# Mutating a nanobody against Savagea pullulanase

The target is pullulanase from Savagea, possibly a single domain of it.

Target sequence: MEIQLKEIERIEDPTGILAGVREEVHFVVRFEDEEDELYRADGIGVRLLIHVDEQAILAHFIYETADGAILQYELDEDELQALYEHYAQNK

Starting nanobody, numbered sequentially like the target: QVQLVESGGGLVQAGGSLRLSCAASGFTFSISLTRWYRQAPGKEREWVAAISSSGGSTYYADSVKGRFTISRDNAKNTVYLQMNSLKPEDTAVYYCNVPAWGAPGGFYEYWGQGTQVTVSA

Here is the predicted structure of the unmutated complex.
Amino acid sequence: MEIQLKEIERIEDPTGILAGVREEVHFVVRFEDEEDELYRADGIGVRLLIHVDEQAILAHFIYETADGAILQYELDEDELQALYEHYAQNK
Amino acid sequence: QVQLVESGGGLVQAGGSLRLSCAASGFTFSISLTRWYRQAPGKEREWVAAISSSGGSTYYADSVKGRFTISRDNAKNTVYLQMNSLKPEDTAVYYCNVPAWGAPGGFYEYWGQGTQVTVSA
Repeated sequence: MEIQLKEIERIEDPTGILAGVREEVHFVVRFEDEEDELYRADGIGVRLLIHVDEQAILAHFIYETADGAILQYELDEDELQALYEHYAQNK
Repeated sequence: QVQLVESGGGLVQAGGSLRLSCAASGFTFSISLTRWYRQAPGKEREWVAAISSSGGSTYYADSVKGRFTISRDNAKNTVYLQMNSLKPEDTAVYYCNVPAWGAPGGFYEYWGQGTQVTVSA
């Protein structure tokens, strides 16, 4: 899995109630197996919601980079862990 | 209560311009993107443009690149779609869409009711 970190943004809590700092992380990810349903020549978009203090992924979604359509697939635990490690090394 | 309200649609001649607004209110969750979609009668809904929550990243469908511009005013909680050089093929109901992060770890998609854009030849 090839990973490109595109941006990290602080997420503001509109209520002011949620504990802890949250960040949204944007990746473009390209799977190496061209027969994978998530394989795209230009990769797919992945957005993670991170709880910074708990060092945890709270949520994610994946989407087509070409048109922004959200895909109904979820990444597996190993894939999410690889993304978290990439985020942690580059923040 | 979460609401997305589109406005600014109307009838315009080909070559003209319109500016759509999407006003967001009632969100108790952080949003990810704000997106515009459109749907012509008898067709599937088509993505048009997207903007990140900070406004730092913008994305466009090929069919509208160079003609449409998405922007946001976070003080007003409003996203805009400036549509220039309109064509009859742009005729559609335009919808605002927001994926928002839910607690404790999901997300929700919210849709507005839409605003009609009609481009006459």

All structures and outcomes here are computed rather than measured, with each effect judged by comparing predicted interfaces.

## Step 1: serine 54 to tyrosine

Problem: The starting design is our first template. Its Ser54, in CDR2, hydrogen bonds to the target's Glu9. Can tyrosine take over?

Solution: The mutant is predicted to bind worse, and the model cannot place it reliably. Tyrosine keeps a hydroxyl but probably holds it too far out for this close contact.

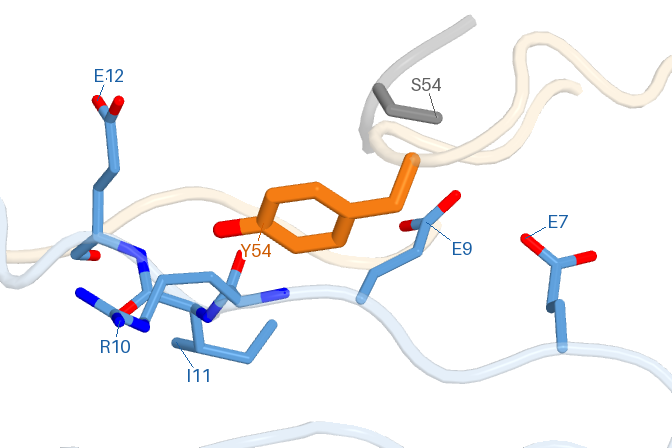
Serine 54 to tyrosine, overlaid on the template's pose near target Glu9 and Ile11, with the old side chain gray, the new one orange and target residues blue. The close-ups each come from a single predicted structure, whose polar contacts are dashed; the text goes by what most predictions agree on, which may be fewer bonds.

## Step 2: glycine 106 to threonine

Problem: Gly106, in CDR3, only grazes the target's Ala59. What does threonine do here?

Solution: Predicted affinity rises sharply, and this becomes the template. Thr106 still just grazes Ala59, but elsewhere Trp101 gains a hydrogen bond to target Glu24, and Ser57 trades its bond to target Glu7 for backbone and side-chain bonds to Glu9. The benefit looks indirect, perhaps from a stiffer CDR3.

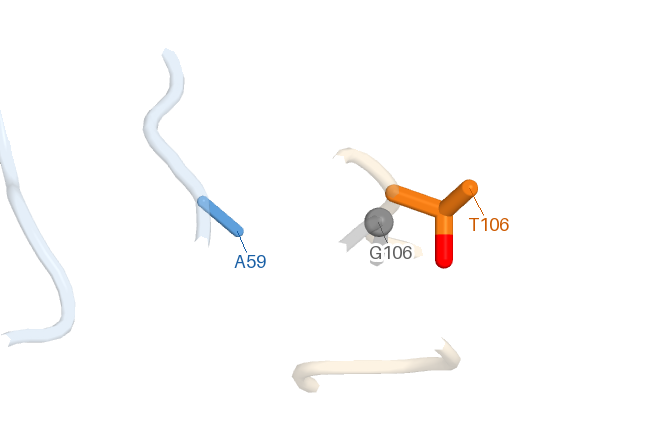
Glycine 106 to threonine, beside target Ala59.

## Step 3: phenylalanine 107 to asparagine

Problem: Phe107, in CDR3, rests against the target's Phe61 and Ile70. Will asparagine serve?

Solution: By the model, this variant is far less likely to bind, and no dependable pose emerges. A small polar amide is probably a poor substitute for a ring covering hydrophobic side chains.

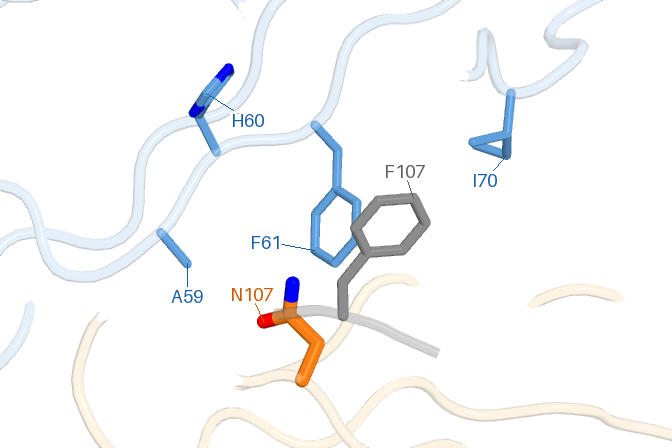
Phenylalanine 107 to asparagine, with target Phe61 and Ile70.

## Step 4: serine 52 to asparagine

Problem: Ser52, in CDR2, hydrogen bonds to the target's Glu9. How does asparagine compare?

Solution: Predicted affinity holds about level, so the template stays. Asn52 bonds to both target Glu7 and Glu9 and presses against the latter. The binder's Ser53 and Ser54 also gain bonds to Glu9, while Ser57 switches from Glu9 to Glu7. The network seems to be rearranged without net gain.

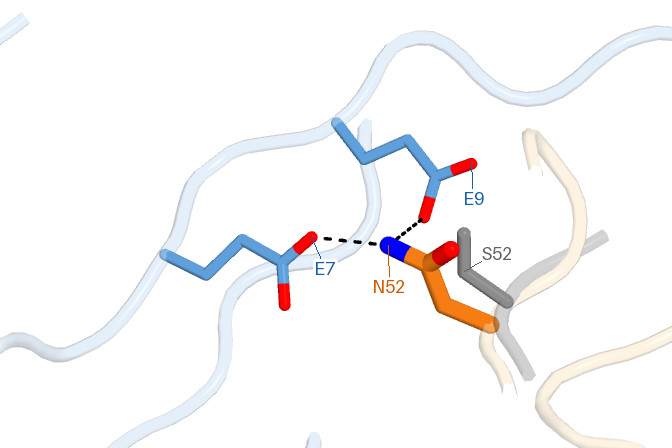
Serine 52 to asparagine, with target Glu7 and Glu9.

## Step 5: glutamate 109 to methionine

Problem: Glu109, in CDR3, lightly brushes the target's Ile70. How does hydrophobic methionine fare beside it?

Solution: The mutation is expected to hurt badly, leaving the binder's placement uncertain. Such a faint contact does not explain the loss. The glutamate may instead support the loop's shape.

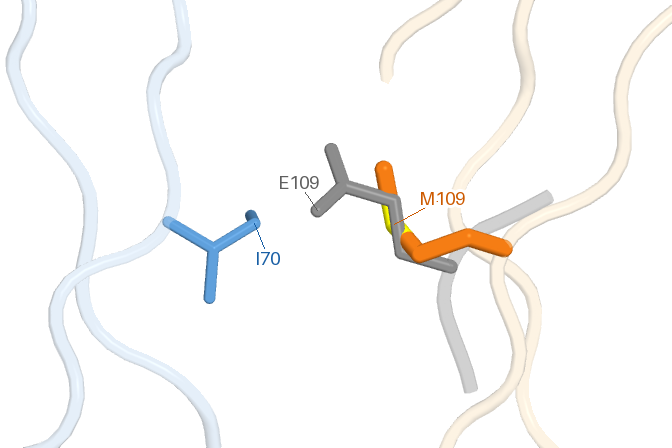
Glutamate 109 to methionine, beside target Ile70.

## Step 6: proline 99 to valine

Problem: Pro99, in CDR3, lies against the target's Phe61 and Ile70. What happens with valine?

Solution: The mutant outperforms the template in silico and replaces it. Val99 keeps both contacts, and the binder's Tyr59 now leans on target His26. Valine may preserve the compact hydrophobic fit while relaxing proline's constraint on the backbone.

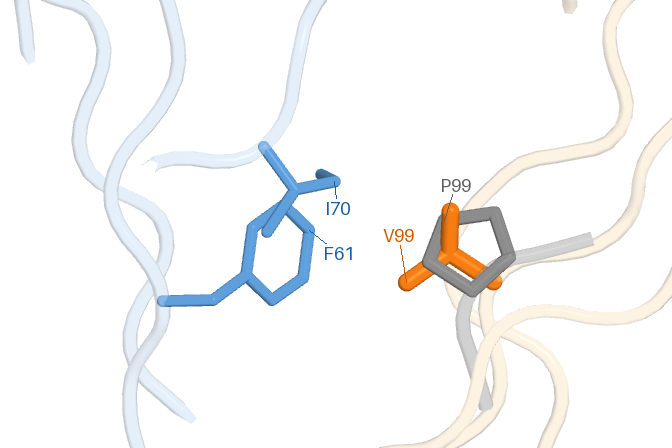
Proline 99 to valine, with target Phe61 and Ile70.

## Step 7: serine 32 to leucine and valine 99 to leucine

Problem: Ser32, in CDR1, hydrogen bonds to the target's Glu24 and contacts Phe61, while Val99 meets Phe61 and Ile70. What if both become leucine?

Solution: The pair is predicted to bind much worse, with no trustworthy pose. Leu32 cannot make serine's hydrogen bond, and the larger side chains may crowd Phe61. Either mutation could be responsible.

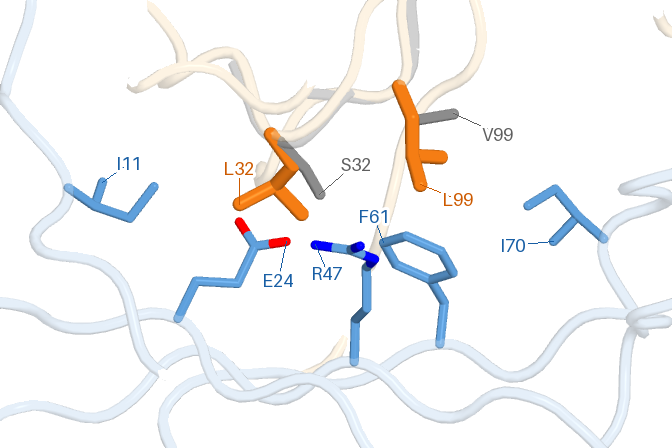
Serine 32 to leucine and valine 99 to leucine, overlaid on the template's pose near target Glu24, Phe61 and Ile70.

## Step 8: serine 52 to leucine

Problem: Ser52 still hydrogen bonds to the target's Glu9. Can leucine stand in?

Solution: Predicted affinity falls steeply, and the model settles on no pose. Leucine is close in size to the tolerated asparagine, so the likely trouble is chemistry: it offers the nearby carboxylates no side-chain hydrogen bond.

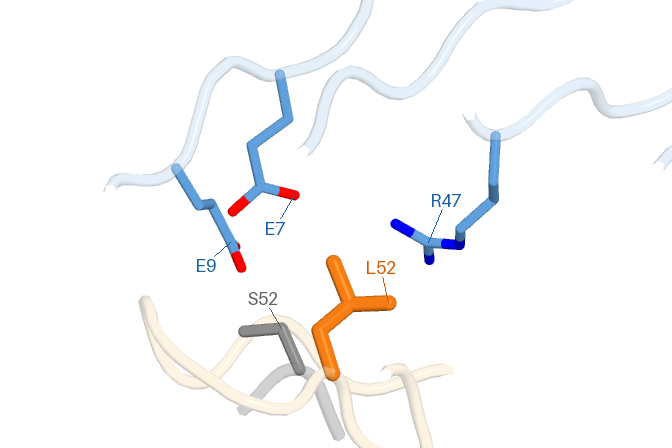
Serine 52 to leucine, with target Glu7, Glu9 and Arg47.

## Step 9: tryptophan 101 to phenylalanine

Problem: Trp101, in CDR3, hydrogen bonds to the target's Glu24 and nestles against it, Arg47, Leu48, Leu49, Ala59, His60 and Phe61. Is phenylalanine enough?

Solution: The variant underperforms heavily in silico and cannot be positioned with confidence. Phenylalanine is smaller and lacks the indole NH, so it probably underfills the site and leaves Glu24 without this partner.

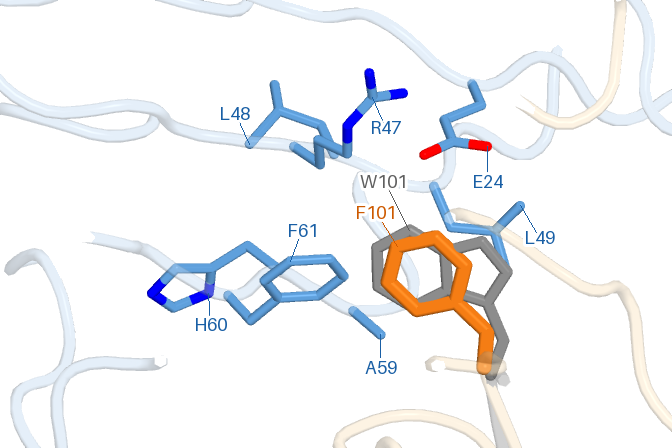
Tryptophan 101 to phenylalanine, among target Glu24, Arg47, Leu49 and Phe61.

## Step 10: serine 53 to glutamate and valine 99 to serine

Problem: Ser53, in CDR2, skims the target's Glu9 and Ile11, and Val99 sits against Phe61 and Ile70. How do glutamate and serine fare in their places?

Solution: Together they are expected to hurt severely, and the pose becomes unreliable. Glu53 may be repelled by target Glu9, and Ser99 may cover the hydrophobic patch poorly. This step cannot separate the two.

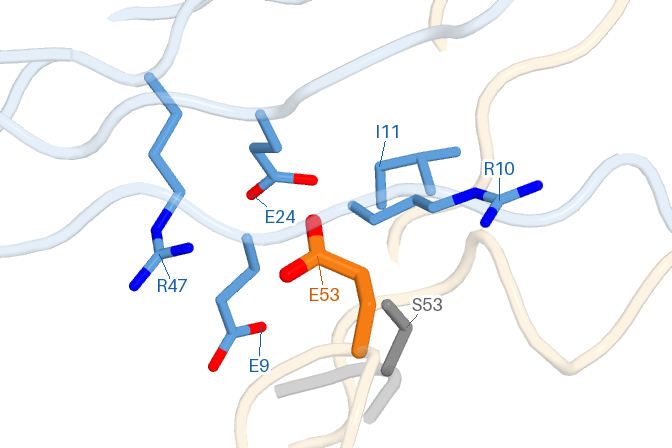
Serine 53 to glutamate, overlaid on the template's pose near target Glu9, Ile11 and Glu24.

## Step 11: glutamate 109 to tyrosine

Problem: Glu109 makes only glancing contact with the target's Ile70. What about an aromatic ring?

Solution: The model finds binding far less likely. Tyr109 does pack against Ile70, but the pose shifts: Ser30 loses its hydrogen bond to the backbone of target Glu12, and Ser52 and Ser57 lose bonds to Glu9. As with methionine, removing the glutamate seems to unsettle the wider interface.

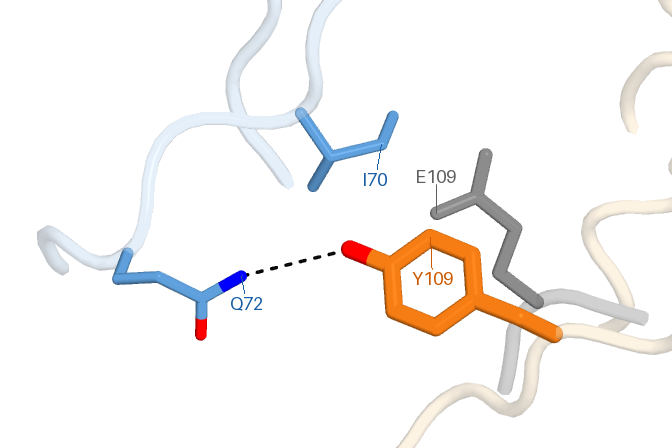
Glutamate 109 to tyrosine, with target Ile70 and Gln72.

## Step 12: phenylalanine 29 to methionine and isoleucine 31 to valine

Problem: In CDR1, Phe29 grazes the target's Pro14, and Ile31 brushes Ile11 and Glu24. What do methionine and valine change?

Solution: The double mutant is predicted to bind better and becomes the template. Both residues keep the same faint contacts, while Ser57 now rests against target Glu7. The contacts say little about why, and neither mutation can be credited alone.

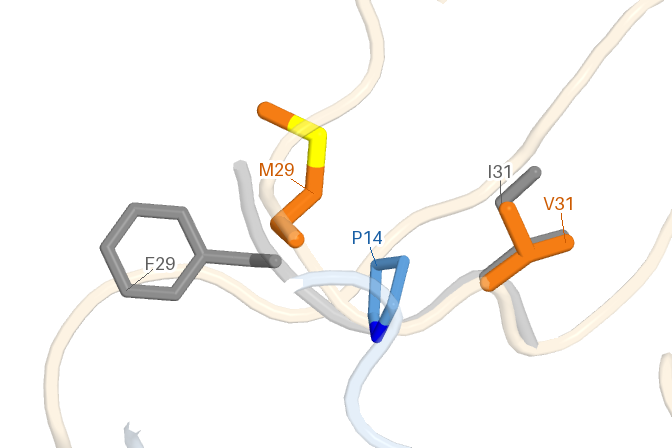
Phenylalanine 29 to methionine and isoleucine 31 to valine, with target Pro14.

## Step 13: glycine 105 to aspartate

Problem: Gly105, in CDR3, forms a backbone-to-backbone hydrogen bond with the target's Leu58. Can it become aspartate?

Solution: Predicted affinity drops sharply. The backbone bond survives, and Ser57 merely swaps packing for a hydrogen bond at target Glu7, so the contacts do not account for the loss. The loop may need a backbone shape that glycine adopts most easily.

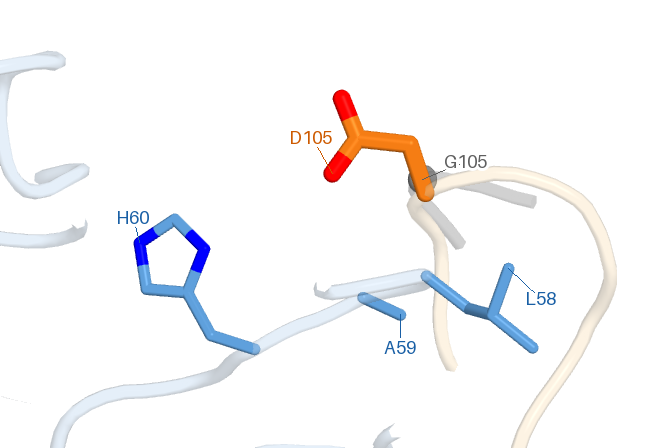
Glycine 105 to aspartate, beside target Leu58, Ala59 and His60.

## Step 14: serine 30 to glycine and serine 57 to tyrosine

Problem: Ser30, in CDR1, contacts the target's Ile11 and hydrogen bonds to the backbone of Glu12. Ser57, in CDR2, touches Glu7 and bonds to Glu9 through both backbone and side chain. What follows from glycine at 30 and tyrosine at 57?

Solution: The pair performs much like the template in silico and is not kept. Gly30 only skims target Ile11, Glu12 and Pro14, and Tyr57 lies against Glu7 and Glu9 without hydrogen bonding. Met29 reaches target Leu18, and the Ser53 and Ser54 backbones bond to Glu9, but Tyr59 loses His26 and Val99 loses Ile70. Gains and losses appear to cancel.

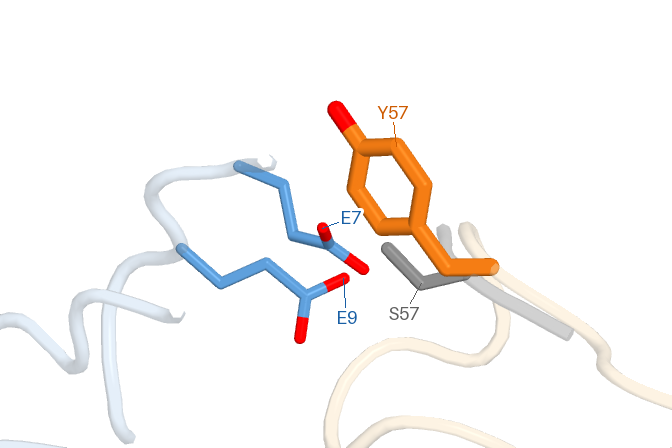
Serine 57 to tyrosine, with target Glu7 and Glu9.

## Step 15: tryptophan 101 to glutamine

Problem: Trp101 bonds to the target's Glu24 and spans the surface from Arg47 and Leu49 to Phe61. Can glutamine, another hydrogen bond donor, replace it?

Solution: Binding is predicted to be far worse, with no credible pose. Since neither a smaller ring nor a flexible donor suffices, the site probably needs tryptophan's broad face, perhaps together with its NH.

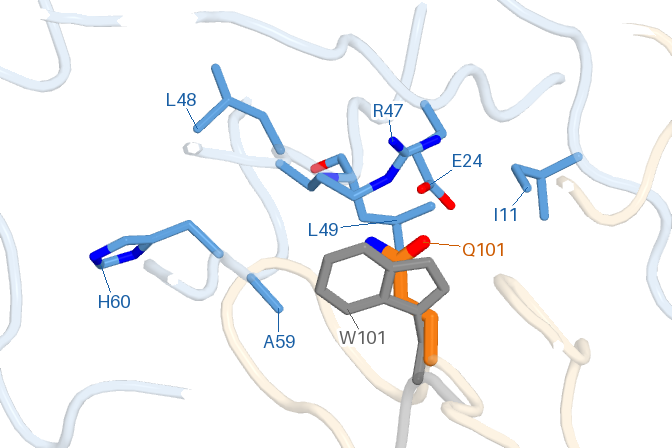
Tryptophan 101 to glutamine, overlaid on the template's pose among target Glu24, Arg47, Leu49 and His60.

## Step 16: serine 32 to leucine and tyrosine 108 to glycine

Problem: Ser32 bonds to the target's Glu24 and touches Phe61, whereas Tyr108, in CDR3, has no lasting target contact. How do leucine and glycine do in these spots?

Solution: The variant falls far behind in silico, and its placement is uncertain. Leu32 has now appeared in two poorly scoring pairs, which casts suspicion on it without isolating it. Gly108 could also loosen CDR3.

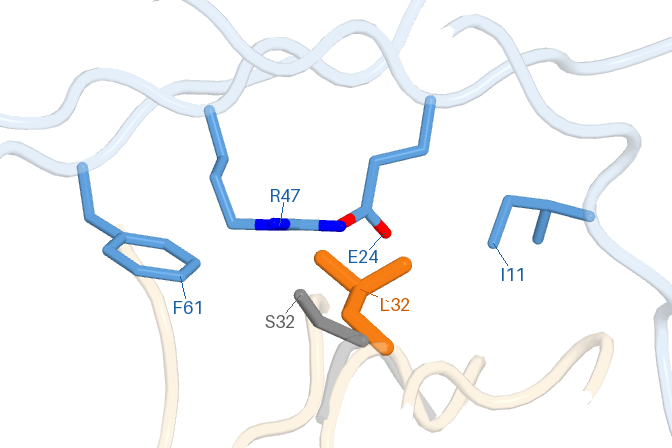
Serine 32 to leucine, overlaid on the template's pose near target Glu24 and Phe61.

## Step 17: serine 57 to threonine

Problem: Ser57 rests on the target's Glu7 and bonds to Glu9 by backbone and side chain. Does threonine's extra methyl group matter?

Solution: Predicted affinity scarcely moves, and the template stands. Thr57 keeps the Glu7 contact and the side-chain bond to Glu9 but loses the backbone bond. Along with the tyrosine variant, this suggests a forgiving position.

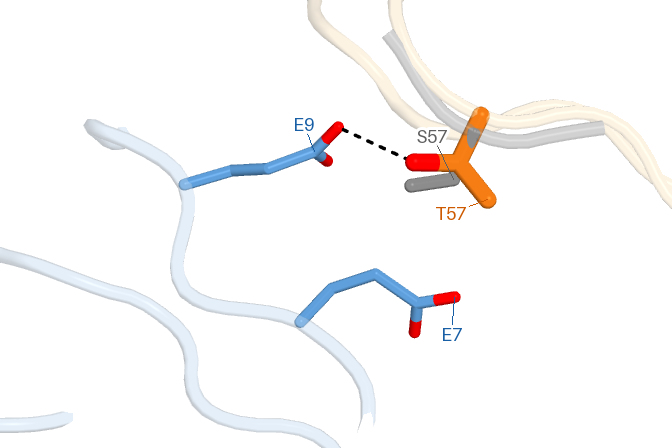
Serine 57 to threonine, with target Glu7 and Glu9.

## Step 18: glycine 56 to phenylalanine and glycine 105 to isoleucine

Problem: Gly56, in CDR2, grazes the target's Glu9, and Gly105 bonds to the backbone of Leu58. What do bulky hydrophobic side chains do here?

Solution: The combination is expected to hurt greatly. Phe56 still only grazes Glu9, Ile105 makes no steady target contact, and Ser57 loses its packing on Glu7 and its backbone bond to Glu9. The result fits a preference for glycine at 105, though Phe56 may share the blame.

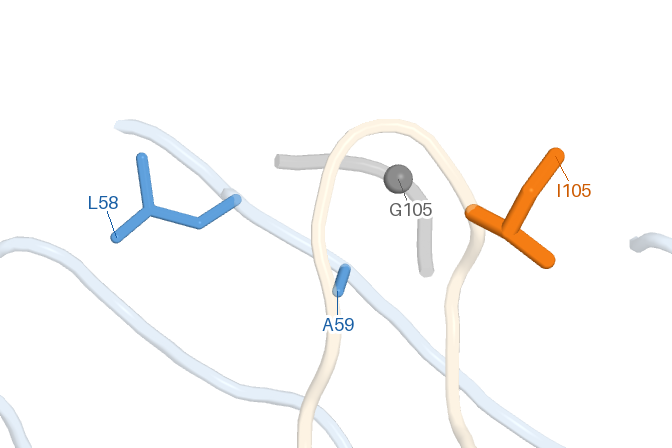
Glycine 105 to isoleucine, beside target Leu58 and Ala59.

## The best design

The template from step 12 is the best overall. It has a confidently modelled interface and is predicted to bind far better than the start. It carries glycine 106 to threonine, proline 99 to valine, phenylalanine 29 to methionine and isoleucine 31 to valine.

Final sequence: QVQLVESGGGLVQAGGSLRLSCAASGFTMSVSLTRWYRQAPGKEREWVAAISSSGGSTYYADSVKGRFTISRDNAKNTVYLQMNSLKPEDTAVYYCNVVAWGAPGTFYEYWGQGTQVTVSA

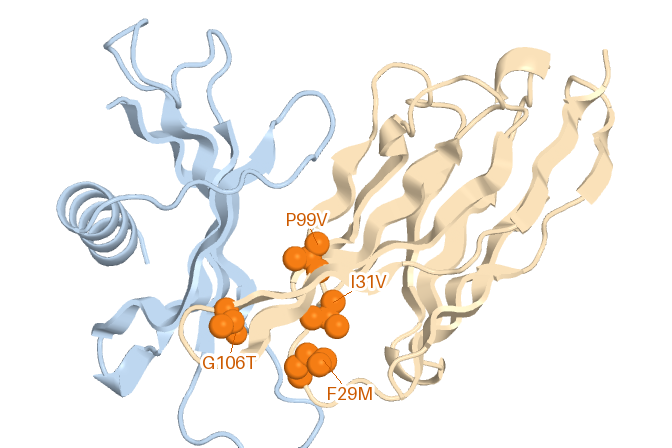
The final complex, with the target pale blue, the binder pale orange and the side chains that differ from the start as orange spheres.

## What this target wants

The predictions favor an interface built around CDR3. Trp101 fills the site lined by target Glu24, Arg47, Leu49 and Phe61, while Phe107 and a compact hydrophobic Val99 cover Phe61 and Ile70. Gly105 bonds to the backbone of target Leu58. Threonine is favored over glycine at 106, and glutamate over methionine or tyrosine at 109, although neither has much target contact.

Facing the target's Glu7, Glu9 and Glu24, the model prefers small hydrogen bond donors: serine or asparagine at 52, serine at 54 and probably serine at 32. Position 57 is more permissive, and Met29 with Val31 is favored as a pair. The binder's Ser30, Leu33, Arg35, Trp47 and Tyr59 also contact the target, but none was tested alone.

The predictions argue against shrinking Trp101, making position 107 small and polar, replacing Gly105, or putting leucine at 52 or tyrosine at 54. They also caution against chasing new contacts, since the favored mutations here add none of their own and seem to work by settling the surrounding loops.